Antibody variants against a DUF4440 domain-containing protein

How can an antibody grip a surface where oily and aromatic side chains lie among charged and polar ones? Covering nonpolar atoms is usually favorable, but polar groups that lose their water need new partners. That is the problem at this site on a DUF4440 domain-containing protein from Morganellaceae. None of these binders was made or tested; all structures and binding effects are predictions.

Target sequence: MNNQKELIAHQSIMELHQWIEDVFTNDQQKGAVSLEKLLSCFSPEFSMITTRGHIAFFVQVSELFHQNIGYKPSLKIEIDSIKTLVNTGDTVVCQYRETHCMNGINQSRWSVVIIEFKEGNALWRYLHETSIVV

Starting heavy and light variable domains: VH: QVQLVQSGAEVKKPGASVKVSCKASGYTFAGYYINWMRQAPGQGLEWMGWINYDDGGTTYADKFQGRVTFTLDTSISTAYMELSRLRSDDTAVYYCARADSFDIYDKFALDIWGQGTLVTVSS VL: DVVMTQSPLSLPVTLGQPASISCRSSQSFGSSSLFTYLHWYLQKPGQSPQLLIYLVSNRFSGVPDRFSGSGSGTDFTLKISRVEAEDVGVYYCMQRLKKLRTFGQGTKLEIK

Co-folded model of the target and the binder:
């Protein structure tokens, strides 16, 4: 059902960023377990444009997270302003704001994600990030 | 200006200890690793280790394990390196430098270096 | 431990000519250079080291475009398309493949 898939897509956005935070903080040694969950959310065909304007594929995203377990122990990631732009039932496109906070310094971005459903699973197909300059 | 300012030159006898300070100004310390390097006269750079400003976690290069201690005083934005049981071959310029790691796509490169602290160990 | 081996260790260069410095790692950085924590530093005479190239190929702020970096796996190269007098100094590669960071031995560039 289209409304259910929209809710699952929104939940995937929240959960994925909690697992990213777990990887970087490695609180209570959760980094490795959360990394497995995090990587399971991506389509094998995943690609993204980072805030640095670089194109990254699944292999680069996996390398980034594996190399950075516990390297940002104070990182907090906050997600807000989730808006569904397109919902075709098998594909949900969302816009959201993502804020990284570390000891009172914030960096934000607008993100657009394409989530495809395969056998009821939300898989991240594409992500585009745009820095919010303050 | 963003700076790391180190304490002044020191002369020590063999067997003594030295404590070098590295004070940050012009930015917040949060989200950085403070690295320590040394350079003996006419020699290359040697990494001694790092301290994570956020949790005080340390990693020491094997060569210095057991002789070096890194500490922080976050109230004054200052990192310290203490090297004990000094030998004449510990004579070097000691550098602190930060690794920029705030952005998840950051490089962990040493983008700001202190001016260096000459430590001379002689009898 | 990851050992970084630079060559040459001494590099006399005619002013205005190109220069190339090699850095070889004892362990592979994997399949991609995008998040490869391999950096280049320049220490000019009498100065602290300064960041030159980060993540294999990205010039740090203020670094002239005559400097370029490339490489993947175990082999990395720093190139200067036209050496200028201000480029004199010692060039170091540095890795963060594991928790322990290491520098190459350094390459001293000088004008002959």
């Amino acid at each position: 059902m289209n409304n259910q898939k929209e809710l699952i897509a929104h939940q995937s956005i929240m959960e994925l960023h909690q697992w990213i935070e777990d990887v970087f903080t490695n609180d209570q040694q959760k980094g490795a377990v959360s990394l497995e969950k995090l990587l399971s959310c991506f389509s094998p065909e995943f690609s993204m444009i980072t805030t640095r304007g670089h194109i990254a594929f699944f292999v680069q995203v996996s390398e980034l997270f594996h190399q950075n377990i516990g390297y940002k122990p104070s990182l907090k990631i906050e997600i807000d302003s989730i808006k569904t732009l397109v919902n075709t039932g098998d594909t949900v496109v969302c816009q959201y704001r993502e804020t990284h906070c570390m000891n009172g310094i914030n960096q934000s971005r607008w993100s657009v994600v394409i989530i495809e459903f395969k056998e009821g699973n939300a898989l991240w197909r594409y992500l585009h990030e745009t820095s919010i300059v303050v | 200006q963003v700076q790391l300012v180190q304490s002044g030159a020191e002369v020590k006898k063999p067997g003594a200890s030295v404590k070098v300070s590295c004070k940050a100004s012009g930015y917040t310390f949060a989200g950085y690793y403070i690295n320590w390097m040394r350079q003996a006269p006419g020699q290359g750079l040697e990494w001694m280790g790092w301290i994570n400003y956020d949790d005080g976690g340390t990693t020491y290069a094997d060569k210095f394990q057991g002789r070096v201690t890194f500490t922080l005083d976050t109230s004054i934005s200052t990192a310290y390196m203490e090297l004990s049981r000094l030998r004449s071959d510990d004579t070097a310029v000691y550098y602190c430098a930060r690794a920029d790691s705030f952005d998840i796509y950051d490089k962990f490169a040493l983008d700001i270096w202190g001016q260096g602290t000459l430590v001379t160990v002689s009898s | 431990d990851v050992v970084m081996t630079q060559s040459p260790l001494s590099l006399p260069v005619t002013l205005g000519q190109p220069a190339s410095i090699s850095c070889r790692s004892s362990q592979s950085f994997g399949s991609s250079s995008l998040f490869t924590y391999l950096h280049w530093y320049l220490q000019k005479p009498g100065q602290s080291p300064q960041l030159l190239i980060y993540l294999v190929s990205n010039r740090f702020s203020g670094v002239p475009d005559r400097f370029s970096g490339s490489g993947s796996g175990t082999d990395f190269t720093l190139k200067i398309s036209r050496v200028e007098a201000e480029d004199v100094g010692v060039y170091y590669c540095m890795q963060r493949l594991k928790k322990l960071r290491t520098f190459g031995q350094g390459t001293k560039l000088e004008i002959k």

Numbering runs sequentially along each chain and follows no antibody scheme.

What does heavy I104→N do to binding? It is predicted to impair it severely. In the starting design, this CDR-H3 isoleucine rests against target F24, K72 and H100, whereas the asparagine candidate cannot be placed reliably. A polar amide probably pays for shedding water without replacing that packing. The start remains the best design so far.

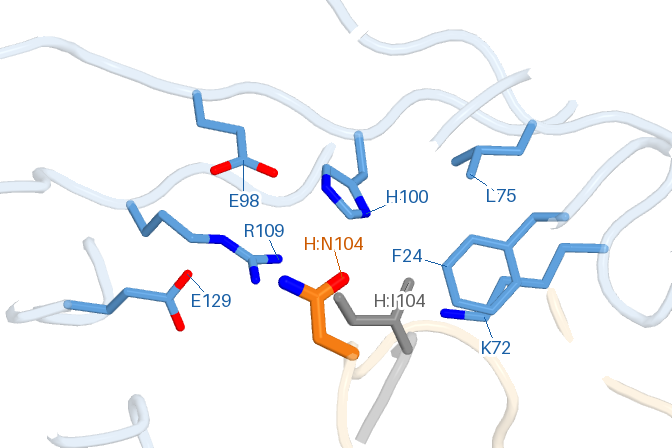
Heavy I104→N, with the old side chain gray, the new one orange, and target residues including F24, K72 and H100 blue. Only one of the repeated predictions is pictured each time, with dashes for its possible hydrogen bonds; the discussion ignores those that don't recur across predictions.

How does light R96→V fare against the start? It fares worse in the prediction and is dropped. The CDR-L3 arginine hydrogen-bonds to target N68 and the backbone of target Q67, and lies against target Y71. The valine candidate's binding position is uncertain, but a short, branched side chain may lose those bonds while reaching too little of the ring to compensate.

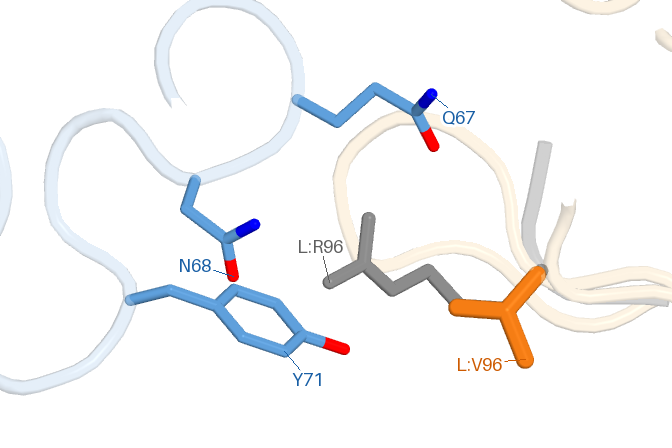
Light R96→V beside target Q67, N68 and Y71.

Would swapping in heavy Y105→F and light S32→T be an upgrade? No, a large predicted downgrade, so the start stands. Heavy Y105 in CDR-H3 touches target T50, R52, L64 and E129 and hydrogen-bonds to that glutamate, while light S32 in CDR-L1 meets target Q60. No dependable complex emerges for the pair. The missing tyrosine hydroxyl is a plausible cause, though this candidate cannot separate the changes.

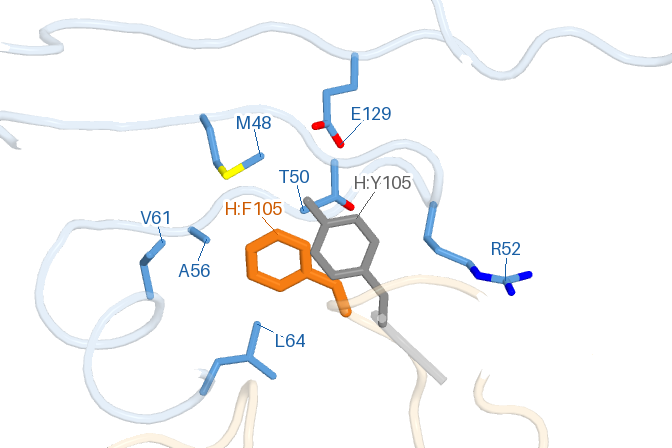
Heavy Y105→F near target T50, R52, L64 and E129.

Does heavy F102→R with light L97→H show enhanced affinity over the start? Yes, computed affinity rises, and this becomes the best design so far. Heavy F102 in CDR-H3 nestles against target M102, I105 and Q107, while arginine only grazes target K72, M102 and Q107. In CDR-L3, light L97 has no lasting contact, and histidine just brushes target Q67.

Those contacts hardly explain the gain, which may arise nearby. Light S31 and K98 gain backbone hydrogen bonds to target E63 and Q67 respectively, and light R96 gains a hydrogen bond to target Y71, although light F35 loses its backbone bond to target Q67. Neither change can be credited alone.

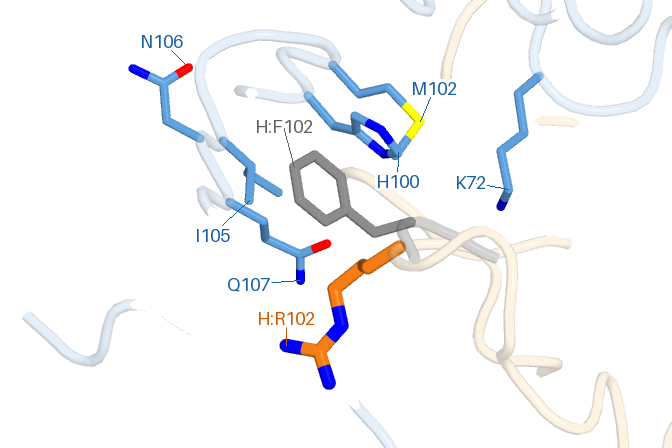
Heavy F102→R with target K72, M102, I105 and Q107.

Is combining heavy N52→F with light Y37→S neutral for binding? No, it is modelled as highly detrimental, and neither is kept. In CDR-H2, phenylalanine settles against target P73, which asparagine only skims in the best design so far. In CDR-L1, serine gives up the tyrosine's packing with target Q67 and hydrogen bond to target N68. Other contacts shift both ways, with heavy D55 leaving target P73 and light F35 reaching target A56. Losing the tyrosine may outweigh the new packing, but either change could be responsible.

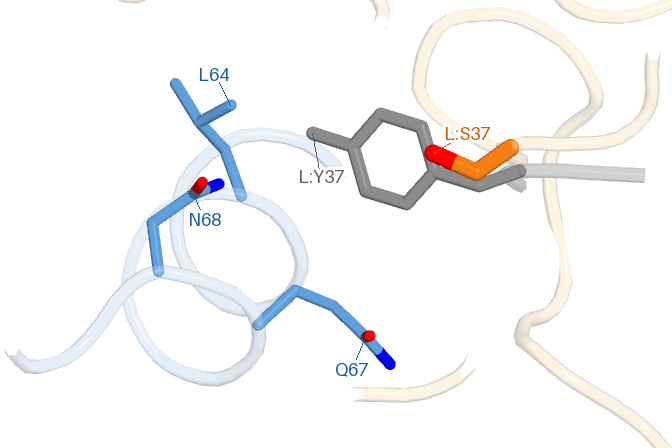
Light Y37→S beside target L64, Q67 and N68.

If you ordered heavy Y105→I, should you expect better or worse binding than the best design so far? Far worse, by prediction, so it is set aside. The tyrosine's fit among target T50, R52, L64 and E129 gives way to an uncertain arrangement. Isoleucine is shorter and has no hydroxyl, so it presumably leaves the target glutamate without its partner.

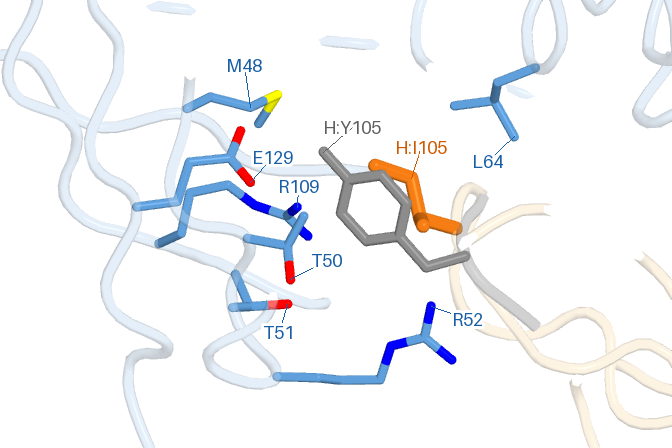
Heavy Y105→I among target T50, R52, L64 and E129.

What effect does light R96→L have on binding? It enhances predicted binding and joins heavy R102 and light H97 in the best design so far. Leucine surrenders the arginine's hydrogen bonds to target Q67, N68 and Y71 but stays against the tyrosine ring. Light K99 gains hydrogen bonds to target G70 and Y71, and light F35 recovers its backbone bond to target Q67 as light K98 loses its own. Nonpolar contact seems sufficient here. Leucine's longer reach may explain why it helps where valine does not, although valine was tried in a different background.

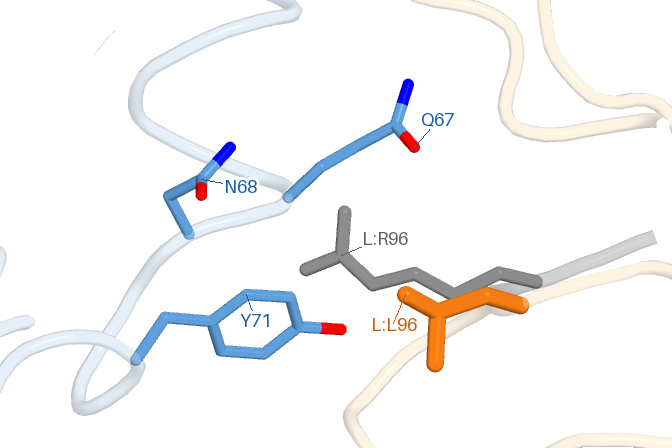
Light R96→L with target Q67, N68 and Y71.

How does heavy D106→K compare with this new best? It fares far worse in the model and is discarded. The CDR-H3 aspartate forms salt bridges with target R52 and K72, while the lysine candidate finds no convincing placement. Reversing the charge probably turns attraction into repulsion.

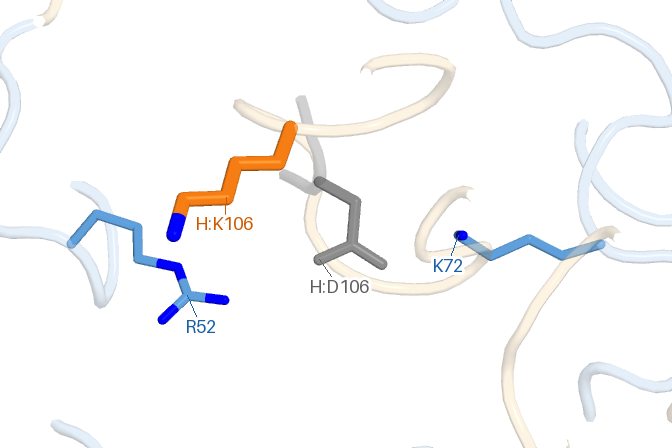
Heavy D106→K laid onto the earlier design's pose, beside target R52 and K72.

Suppose heavy D103→N and heavy I104→F go in together: is that an upgrade? No, a predicted downgrade, and both are left behind. Asparagine keeps the backbone hydrogen bond to target K72 but loses the salt bridge to target R52, as does the neighboring heavy D106. Phenylalanine still meets target F24 and H100, trading target K72 for I20. Weaker charge pairing is a likely cost, though the bulkier ring may contribute.

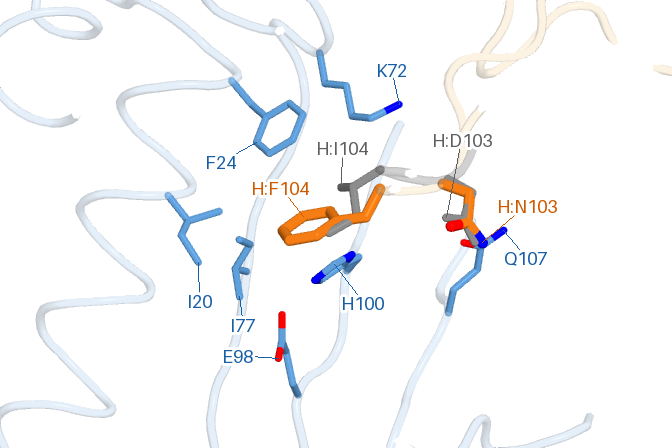
Heavy I104→F and D103→N with target I20, F24, K72 and H100.

Does heavy F108→D show enhanced affinity over the best design so far? No, computed affinity is greatly diminished, so phenylalanine stays. Both residues contact target Y71 from CDR-H3, so the difference probably lies in the kind of contact: a small, charged carboxylate is a poor substitute for a broad ring against tyrosine.

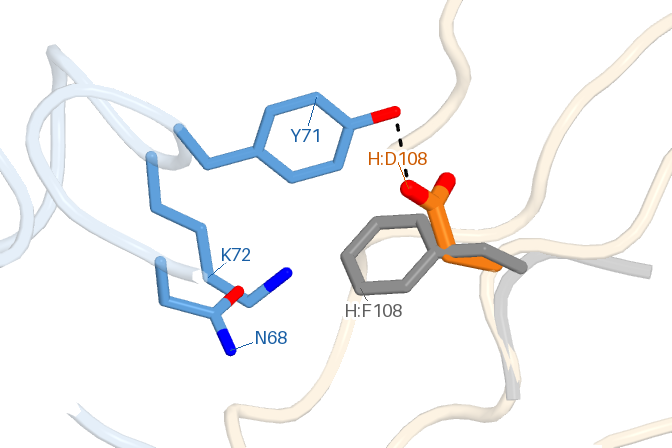
Heavy F108→D near target N68, Y71 and K72.

Is heavy D54→F with light S32→L a neutral pair of changes? No, it is predicted to be strongly detrimental and is not retained. The CDR-H2 aspartate touches target S74 and N103 and hydrogen-bonds to the latter; phenylalanine merely leans on target N103. Leucine, like serine, meets target Q60. Heavy W50 gains contact with target Y71, but heavy N52 and D55 leave target P73, and light F35 loses its bond to target Q67. Added bulk may unseat either loop.

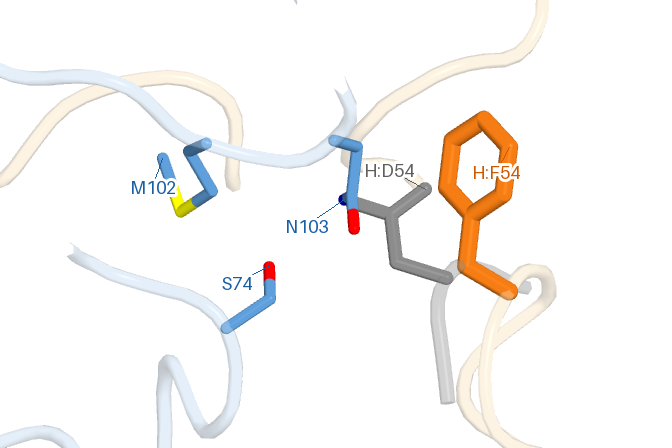
Heavy D54→F beside target S74, M102 and N103.

Would a candidate with heavy D54→T and light S32→H bind better or worse than the best design so far? Expected binding is much worse, so neither change carries forward. Threonine keeps the hydrogen bond to target N103 but loses target S74, and histidine touches target V59 as well as Q60. Heavy N52 and D55 again leave target P73, heavy Y33 leaves target Y71, and heavy K107 approaches the similarly positive target R52. The interface appears to shift unfavorably, though which change drives this is unresolved.

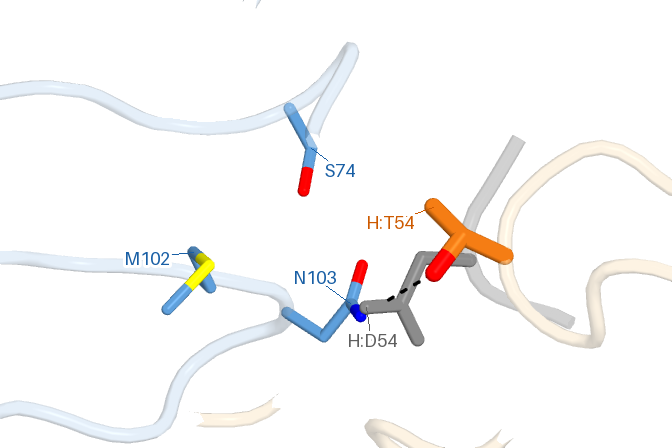
Heavy D54→T beside target S74, M102 and N103.

What does heavy F108→L do to binding? It impairs modelled binding and is passed over. Leucine still touches target Y71 and light S32 gains a backbone hydrogen bond to target E63, but heavy K107 comes close to the positive charge of target R52. The loss is smaller than with aspartate, suggesting that nonpolar character helps here and a flat aromatic face helps more.

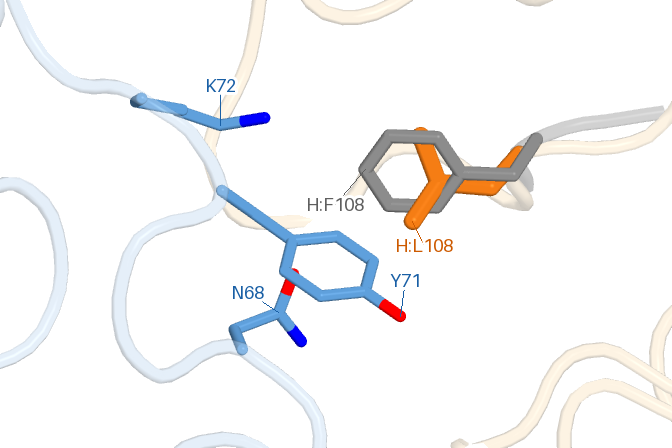
Heavy F108→L near target N68, Y71 and K72.

How does heavy Y105→F alone fare against the best design so far? Far worse, according to the prediction, so tyrosine stays. Phenylalanine retains the ring that sits among target T50, R52 and L64, yet the candidate has no trustworthy bound arrangement. Only the hydroxyl is removed, which points to its hydrogen bond with target E129 and fits the other replacements at this position.

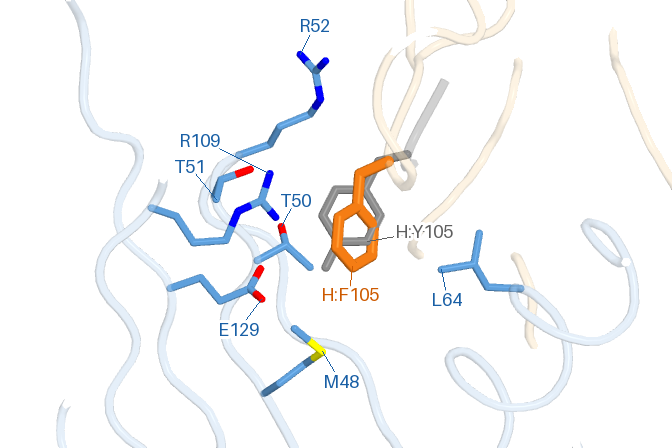
Heavy Y105→F among target T50, R52, L64 and E129.

The best design overall carries heavy F102→R, light L97→H and light R96→L. It is predicted to bind far better than the start, with moderate confidence in its modelled interface.

Its sequence: VH: QVQLVQSGAEVKKPGASVKVSCKASGYTFAGYYINWMRQAPGQGLEWMGWINYDDGGTTYADKFQGRVTFTLDTSISTAYMELSRLRSDDTAVYYCARADSRDIYDKFALDIWGQGTLVTVSS VL: DVVMTQSPLSLPVTLGQPASISCRSSQSFGSSSLFTYLHWYLQKPGQSPQLLIYLVSNRFSGVPDRFSGSGSGTDFTLKISRVEAEDVGVYYCMQLHKKLRTFGQGTKLEIK

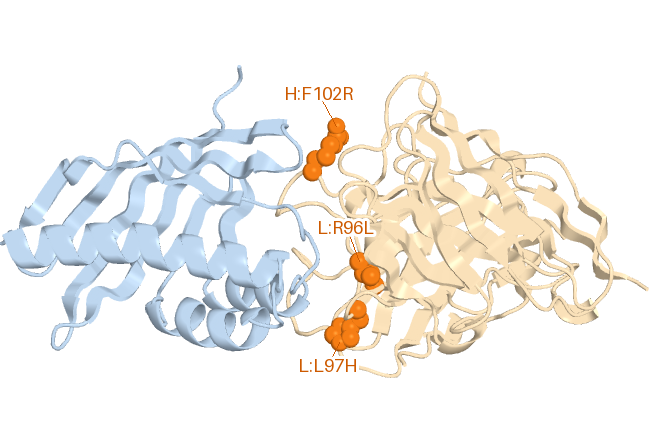
The whole final complex, with the target pale blue, the binder pale orange and side chains that differ from the start as orange spheres.

What, then, does this target want from a binder? The predictions favor a CDR-H3 with nonpolar isoleucine at heavy 104 against target F24 and H100, tyrosine at heavy 105 to bond with target E129, and aspartate at heavy 106, probably also 103, facing the positive patch of target R52 and K72. Around target Y71 they favor an aromatic ring at heavy 108 and leucine at light 96. Heavy R102 and light H97 are supported only as a pair, and the case for keeping heavy N52 and D54 and light S32 and Y37 also rests on paired changes. The predictions argue against asparagine at heavy 104, losing the hydroxyl at heavy 105, positive charge at heavy 106, giving up the ring at heavy 108, and valine at light 96.